Engineer: The target is a bacterial HU family DNA-binding protein: MNRKDAVNHMAAKANITKGQADAALTALLDGIIDTLKSNGKVTFIGFGTFMVKQQKARKGFNPNTKKPMTIPASKKAKFKAGSKLQEALS

The starting design is a 91-residue minibinder: SSVDVKEVDKVIKEAEKVLKELQEVLKKAPPETKPGIQFFIAILQNLIENLEASKNGPDAKPQKKMVKKFAKALKPILANLRKKLKKKKKS

Predicted starting complex, target first:
């Protein structure tokens, strides 16, 4: 299921226009992105949580140059499934 | 924090008004449309709760923006659903 299919599905299920469904979905997706940019979490009860996993800068070794290097800090988006979603997959 | 807590409370109050209106529409909605309306209610309620929990923290600003945008998107949906219910009642 892609974004277009999700919009069409929401519009049909709620008996609303595709434009209305798209605006609602866009508000959610943009809000998740902005919240993760601020290192926040977005929880949907019964479904799961969108969050950020931080990886601190650390020292490493460059095998090609044989010199010390710094591995920079990074951020990764993560989703943790809630119990109801996980149970549905069993 | 750069976010004004009074503005967060105002956004919560406005979103709760939209939530109550959705709940009233749900009561009158045709059975085949109720699951979609229930989905919007569940999402909006969840977003309000997230914002309430975070309003004094570092992610209050993006959460406020998300609630405000989602509630704003639901207002024309509400108007459309109410018009459909009003026409059905008169026929």
């Amino acid at each position: 299921m892609n974004r277009k299919d999700a919009v069409n599905h929401m519009a049909a299920k709620a008996n609303i226009t595709k434009g209305q469904a798209d605006a609602a979905l866009t508000a959610l997706l943009d809000g998740i992105i902005d919240t993760l940019k601020s290192n926040g979490k977005v929880t949907f009860i019964g479904f799961g949580t969108f969050m950020v996993k931080q990886q601190k800068a650390r020292k490493g070794f460059n095998p090609n140059t044989k010199k010390p290097m710094t591995i920079p800090a990074s951020k990764k988006a993560k989703f943790k499934a809630g119990s109801k979603l996980q149970e549905a997959l069993s | 924090s750069s976010v004004d807590v009074k503005e967060v409370d105002k956004v919560i109050k406005e979103a709760e008004k939209v939530l109550k209106e959705l709940q009233e529409v749900l009561k009158k909605a045709p059975p085949e449309t109720k699951p979609g309306i229930q989905f919007f209610i569940a999402i909006l309620q969840n977003l309000i709760e997230n914002l309430e929990a975070s309003k004094n923290g570092p992610d209050a600003k993006p959460q406020k923006k998300m609630v405000k945008k989602f509630a704003k998107a639901l207002k024309p949906i509400l108007a459309n659903l109410r018009k459909k219910l009003k026409k059905k009642k008169k026929s």

How does it sit?

Analyst: The structures, and every verdict on binding, are computed rather than measured. The binder uses its second and third helices. Its Phe40, Ile43, Leu47, Phe70 and Ile77 cover a nonpolar target patch that includes Ile16, Ala24 and Leu28. Its Asn46, Asn50, Gln63 and Lys84 hydrogen-bond to the target's backbone.

Engineer: If we introduce proline 58 to tyrosine and lysine 84 to leucine, should we expect the binder to improve?

Analyst: No, expect a decline. Pro58, in a loop, grazes target Ser38, while Lys84, in helix 3, bonds to the backbone of target Asn15. A leucine side chain cannot make that bond, but the variant has no reliable placement, and either mutation could be responsible.

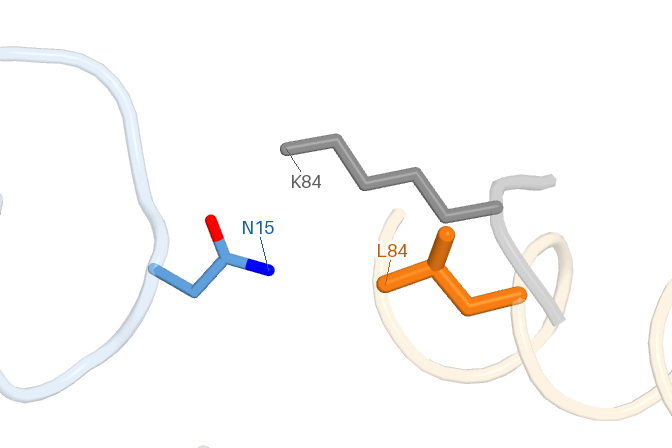
Lysine 84 to leucine near target Asn15, with the old side chain gray, the new one orange and the target blue. Each close-up shows one of several predicted models, with close polar atoms joined by dashes; the discussion ignores those that don't recur across predictions.

Engineer: Before I order leucine 47 to isoleucine with phenylalanine 70 to tryptophan, does the pair hurt binding?

Analyst: Yes, predicted binding suffers. Leu47 in helix 2 and Phe70 in helix 3 both rest on target Leu28, and Phe70 also covers target Ala24 and Ala27. Different branching or a larger ring may fit poorly there, though the variant's position is too uncertain to tell.

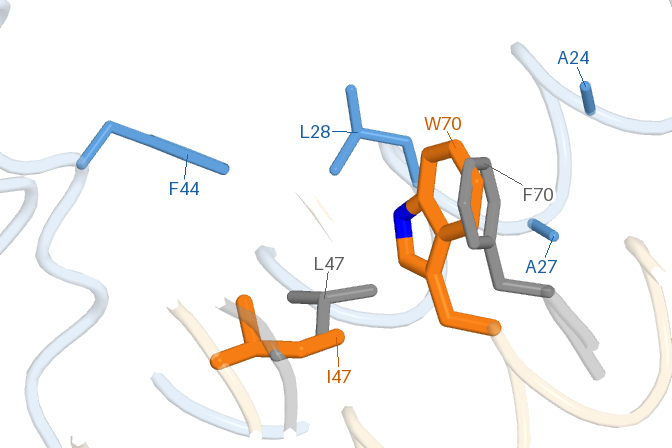
Leucine 47 to isoleucine and phenylalanine 70 to tryptophan, with target Ala24, Ala27, Leu28 and Phe44.

Engineer: Does the threonine 33 to asparagine variant bind more tightly or more loosely?

Analyst: Far more tightly, by prediction, so it becomes the template for further mutations. In helix 2, Thr33 only brushes target Asn15, whereas Asn33 settles against it. Elsewhere, binder Phe39 gains contact with target Met10, and binder Asn80 packs against and hydrogen-bonds to target Gln20. The longer polar side chain may suit the target's loop and help seat both helices.

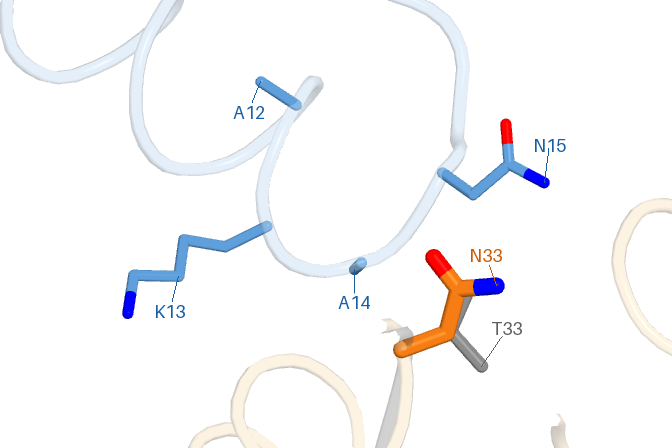
Threonine 33 to asparagine beside target Ala12 through Asn15.

Engineer: Is asparagine 46 to serine an upgrade?

Analyst: Yes, a predicted upgrade, and it joins the template. Asn46, in helix 2, bonds to the backbone of target Thr43 and Ile45 and touches Phe44. Serine gives up the Thr43 bond, keeps the rest and adds packing on Ile45. Binder Asn50 now presses on Thr43, although binder Lys65 loses its salt bridge to target Asp34. A smaller polar residue perhaps fits the target's strand more snugly.

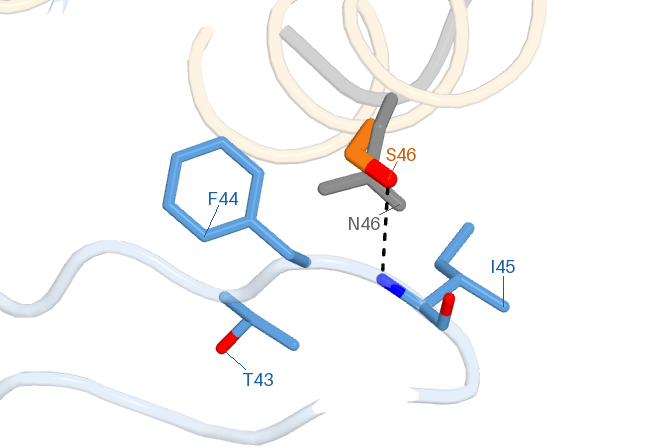
Asparagine 46 to serine beside target Thr43, Phe44 and Ile45.

Engineer: Does it bind better with phenylalanine 39 to tryptophan?

Analyst: No, the prediction is about the same, so Phe39 stays. Either ring at this helix 2 position lies against target Met10, and the larger finds no new partner.

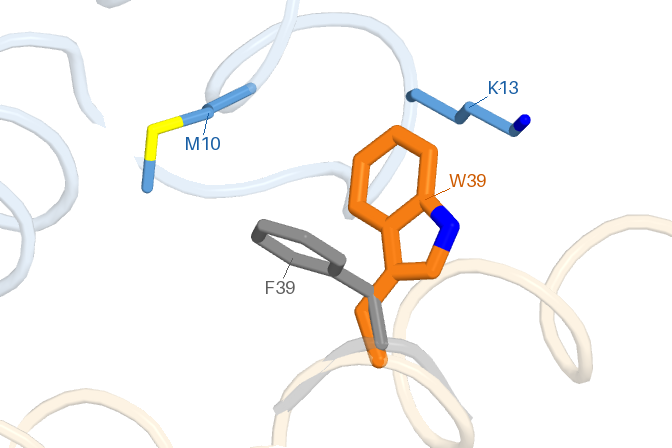
Phenylalanine 39 to tryptophan near target Met10 and Lys13.

Engineer: Should we expect improvement from lysine 69 to phenylalanine?

Analyst: No, expect a decline. At this helix 3 position, both residues merely skim target Ala27, so the ring apparently buries little. Meanwhile, binder Phe39 and Leu81 lose their respective contacts with target Met10 and Ile16.

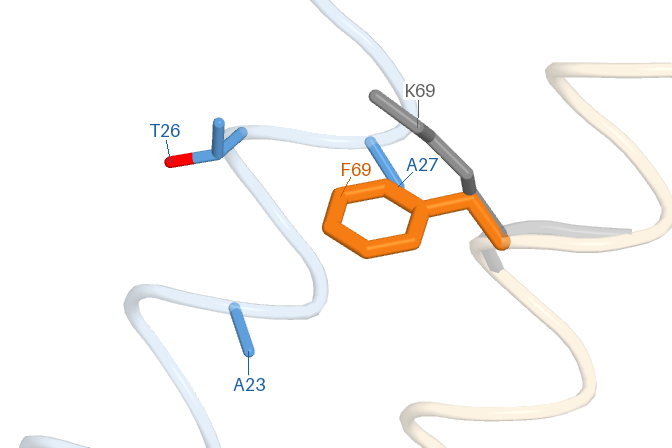
Lysine 69 to phenylalanine near target Ala23, Thr26 and Ala27.

Engineer: Before glutamine 63 to isoleucine goes on the order sheet, does it hurt?

Analyst: Yes, predicted binding suffers badly. Gln63, in helix 3, touches target Thr35 and hydrogen-bonds to the backbone of target Lys41. Isoleucine keeps the packing but has no amide for the bond. Binder Ser46, Phe70 and Pro76 also lose contacts, suggesting that this bond helps align the interface.

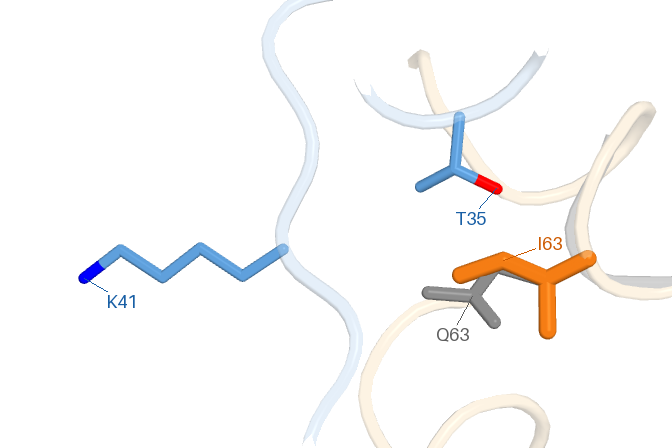
Glutamine 63 to isoleucine with target Thr35 and Lys41.

Engineer: Would proline 62 to alanine together with glutamine 63 to isoleucine bind more tightly or more loosely than the template?

Analyst: More loosely, as modelled. Ala62, early in helix 3, meets target Asp34 and Thr35 just as proline does, but Ile63 again lacks the bond to target Lys41. The decline is milder than with Ile63 alone, hinting that alanine compensates somewhat.

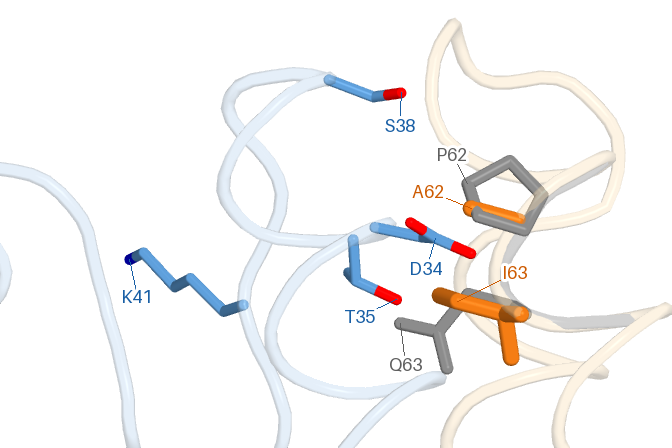
Proline 62 to alanine and glutamine 63 to isoleucine, with target Asp34, Thr35, Ser38 and Lys41.

Engineer: Is glutamate 49 to lysine an upgrade?

Analyst: No, more of a predicted sidegrade, and Glu49 stays. From helix 2, glutamate grazes target Ile45, while lysine lies against it. Neither the added contact nor the reversed charge yields a clear net benefit.

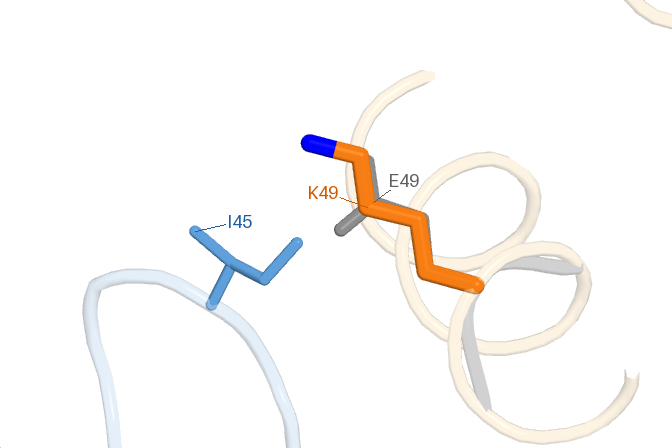
Glutamate 49 to lysine beside target Ile45.

Engineer: Is binding better with glutamate 49 to aspartate and phenylalanine 70 to leucine?

Analyst: No, it is predicted to be far worse. The variant has no dependable docking position. Glu49 hardly meets the target, while Phe70 spans target Ala24, Ala27 and Leu28, so I suspect the lost ring, although this pair cannot establish that.

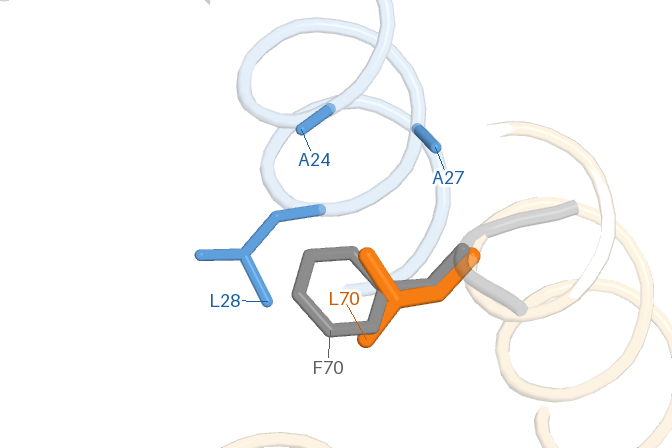
Phenylalanine 70 to leucine with target Ala24, Ala27 and Leu28.

Engineer: If we combine glutamate 32 to glutamine with phenylalanine 70 to leucine, should we expect improvement?

Analyst: No, expect a steep decline. Position 32, in helix 2, loses only a faint touch on target Lys13. Leu70 keeps target Ala24 but misses Ala27 and Leu28, and binder Phe39, Ala73 and Leu81 lose packing too. Both Leu70 variants fare badly, suggesting that this alanine-rich surface needs a broad ring, though neither isolates the mutation.

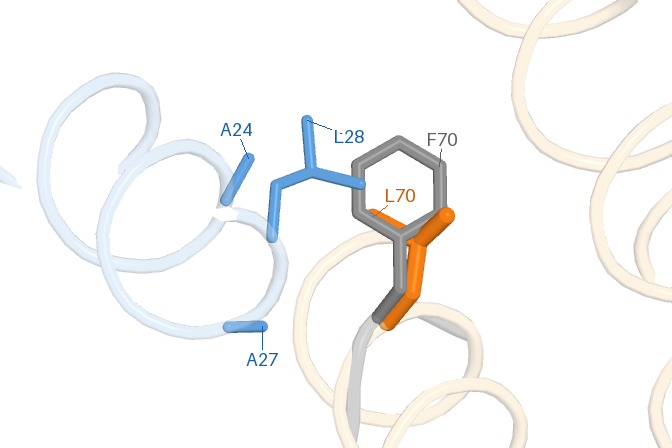
Phenylalanine 70 to leucine opposite target Ala24, Ala27 and Leu28.

Engineer: Before I order proline 58 to lysine with proline 62 to alanine, does that hurt binding?

Analyst: No, it is actually predicted to help, and both enter the template. Where Pro58 grazes target Ser38, Lys58 rests against target Asn39. Ala62 retains target Asp34 and Thr35, and binder Lys65 regains its salt bridge to Asp34. Replacing rigid prolines may let the loop and helix settle, but the credit belongs to the pair.

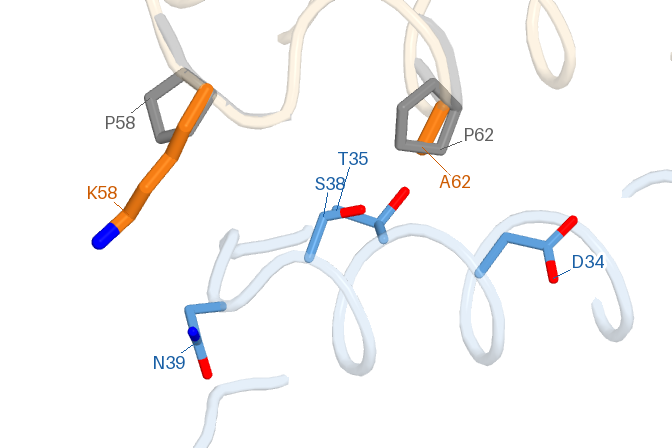
Proline 58 to lysine and proline 62 to alanine, with target Asp34, Thr35, Ser38 and Asn39.

Engineer: Could you tell me whether asparagine 56 to glycine makes binding tighter or looser?

Analyst: Neither; it is expected to bind about as well, so Asn56 stays. This loop position makes no lasting target contact with either residue.

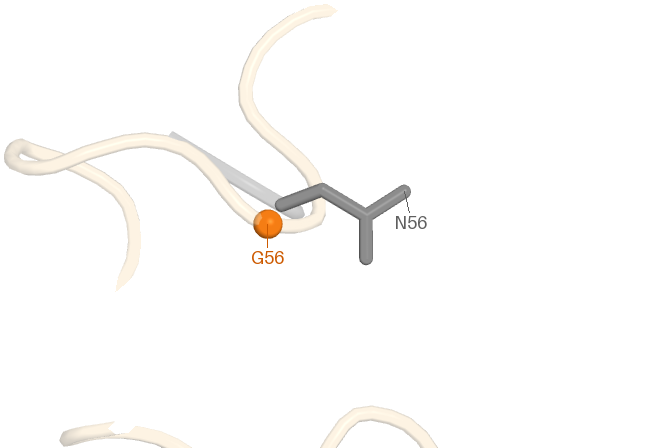
Asparagine 56 to glycine, with no target residue near enough to draw.

Engineer: Is lysine 69 to arginine plus lysine 84 to asparagine an upgrade?

Analyst: No, a predicted downgrade. Arg69 turns a glancing touch on target Ala27 into packing and forms a salt bridge with target Asp30. However, the template's Lys84 packs against target Asn15 and bonds to its backbone and side chain, whereas the shorter Asn84 scarcely reaches it. Binder Lys65 also loses its salt bridge, and Phe39 and Asn80 lose packing. The losses seem to outweigh the gains.

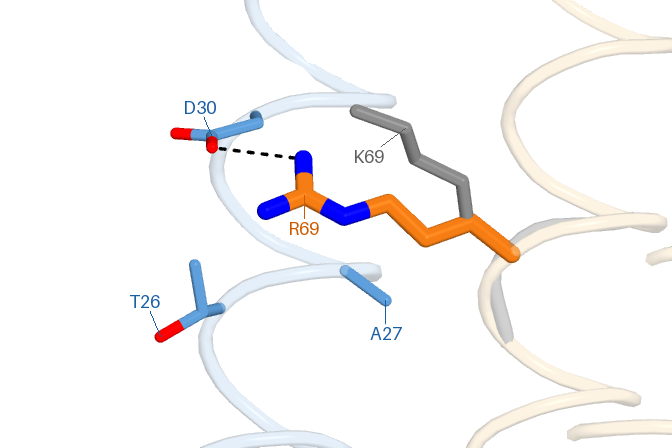
Lysine 69 to arginine near target Thr26, Ala27 and Asp30.

Engineer: Does it bind better with aspartate 9 to asparagine and lysine 84 to asparagine?

Analyst: No, computed binding is worse. Position 9, in helix 1, has no stable target contact either way. Asn84 again gives up the bonds to target Asn15, and binder Phe39, Leu47 and Lys65 lose contacts. Every variant replacing Lys84 declines, which implicates its long reach and amino group, though each carries another mutation.

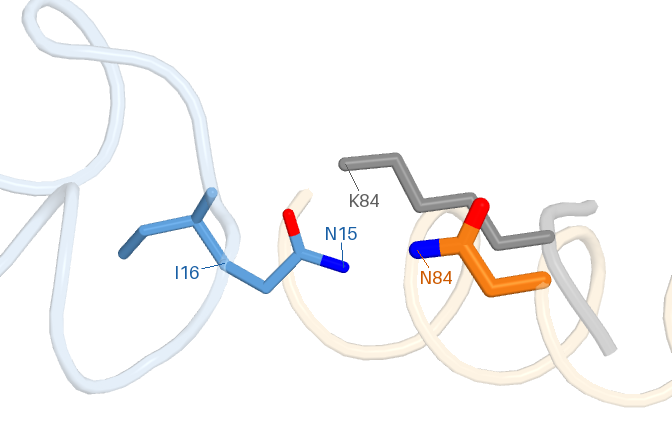
Lysine 84 to asparagine near target Asn15 and Ile16.

Engineer: If we introduce glutamine 63 to isoleucine on the current template, should we expect improvement?

Analyst: No, expect a large decline. Ile63 still touches target Thr35 but forfeits the backbone bond to target Lys41, while binder Asn50, Lys65 and Asn80 lose contacts. Ala62 is present here too, so any compensation from it is unreliable.

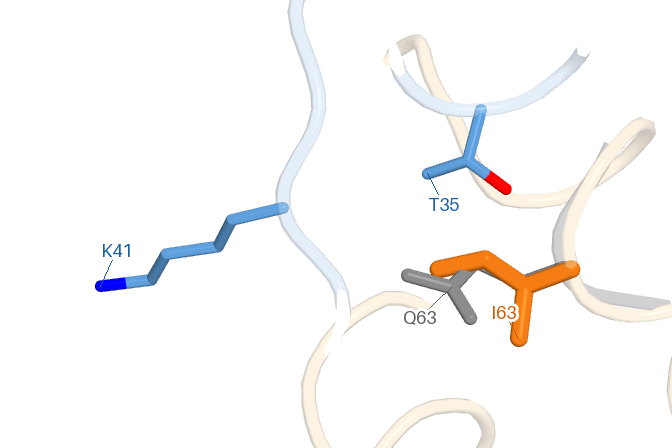
Glutamine 63 to isoleucine beside target Thr35 and Lys41.

Engineer: Which design is best overall?

Analyst: The one combining threonine 33 to asparagine, asparagine 46 to serine, proline 58 to lysine and proline 62 to alanine. It is predicted to bind far better than the start, with a confidently modelled interface.

Its sequence is: SSVDVKEVDKVIKEAEKVLKELQEVLKKAPPENKPGIQFFIAILQSLIENLEASKNGKDAKAQKKMVKKFAKALKPILANLRKKLKKKKKS

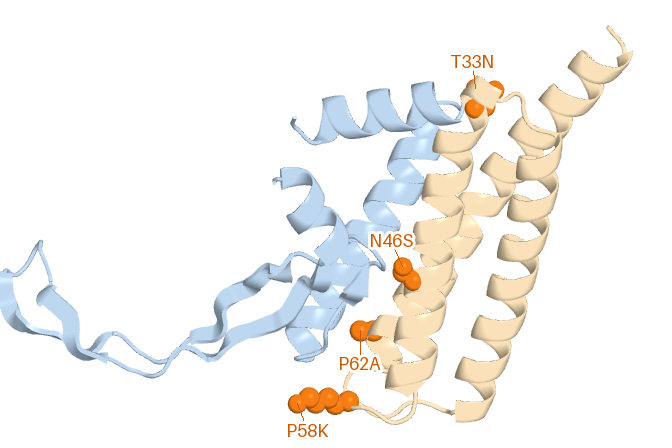
The final complex, with the target pale blue, the binder pale orange and side chains that differ from the start as orange spheres.

Engineer: What does this target want from a binder?

Analyst: The predictions favor nonpolar coverage held in place by polar contacts. Binder Phe70 covers target Ala24 and Ala27, binder Ile43 and Leu47 meet target Leu28, and binder Phe39, Phe40, Ile77 and Leu81 cover the patch around target Met10 and Ile16. Around these, they favor side chains that can bond to exposed backbone: binder Gln63 to target Lys41, the small Ser46 to target Ile45, and probably the long Lys84 to target Asn15. They also favor binder Asn33 against that same Asn15, and Lys58 with Ala62 in place of the prolines.

They argue against isoleucine at binder position 63 and phenylalanine at 69 and, from paired mutations only, against replacing Phe70 or Lys84. A larger ring at 39, lysine at 49 or glycine at 56 brings no expected gain.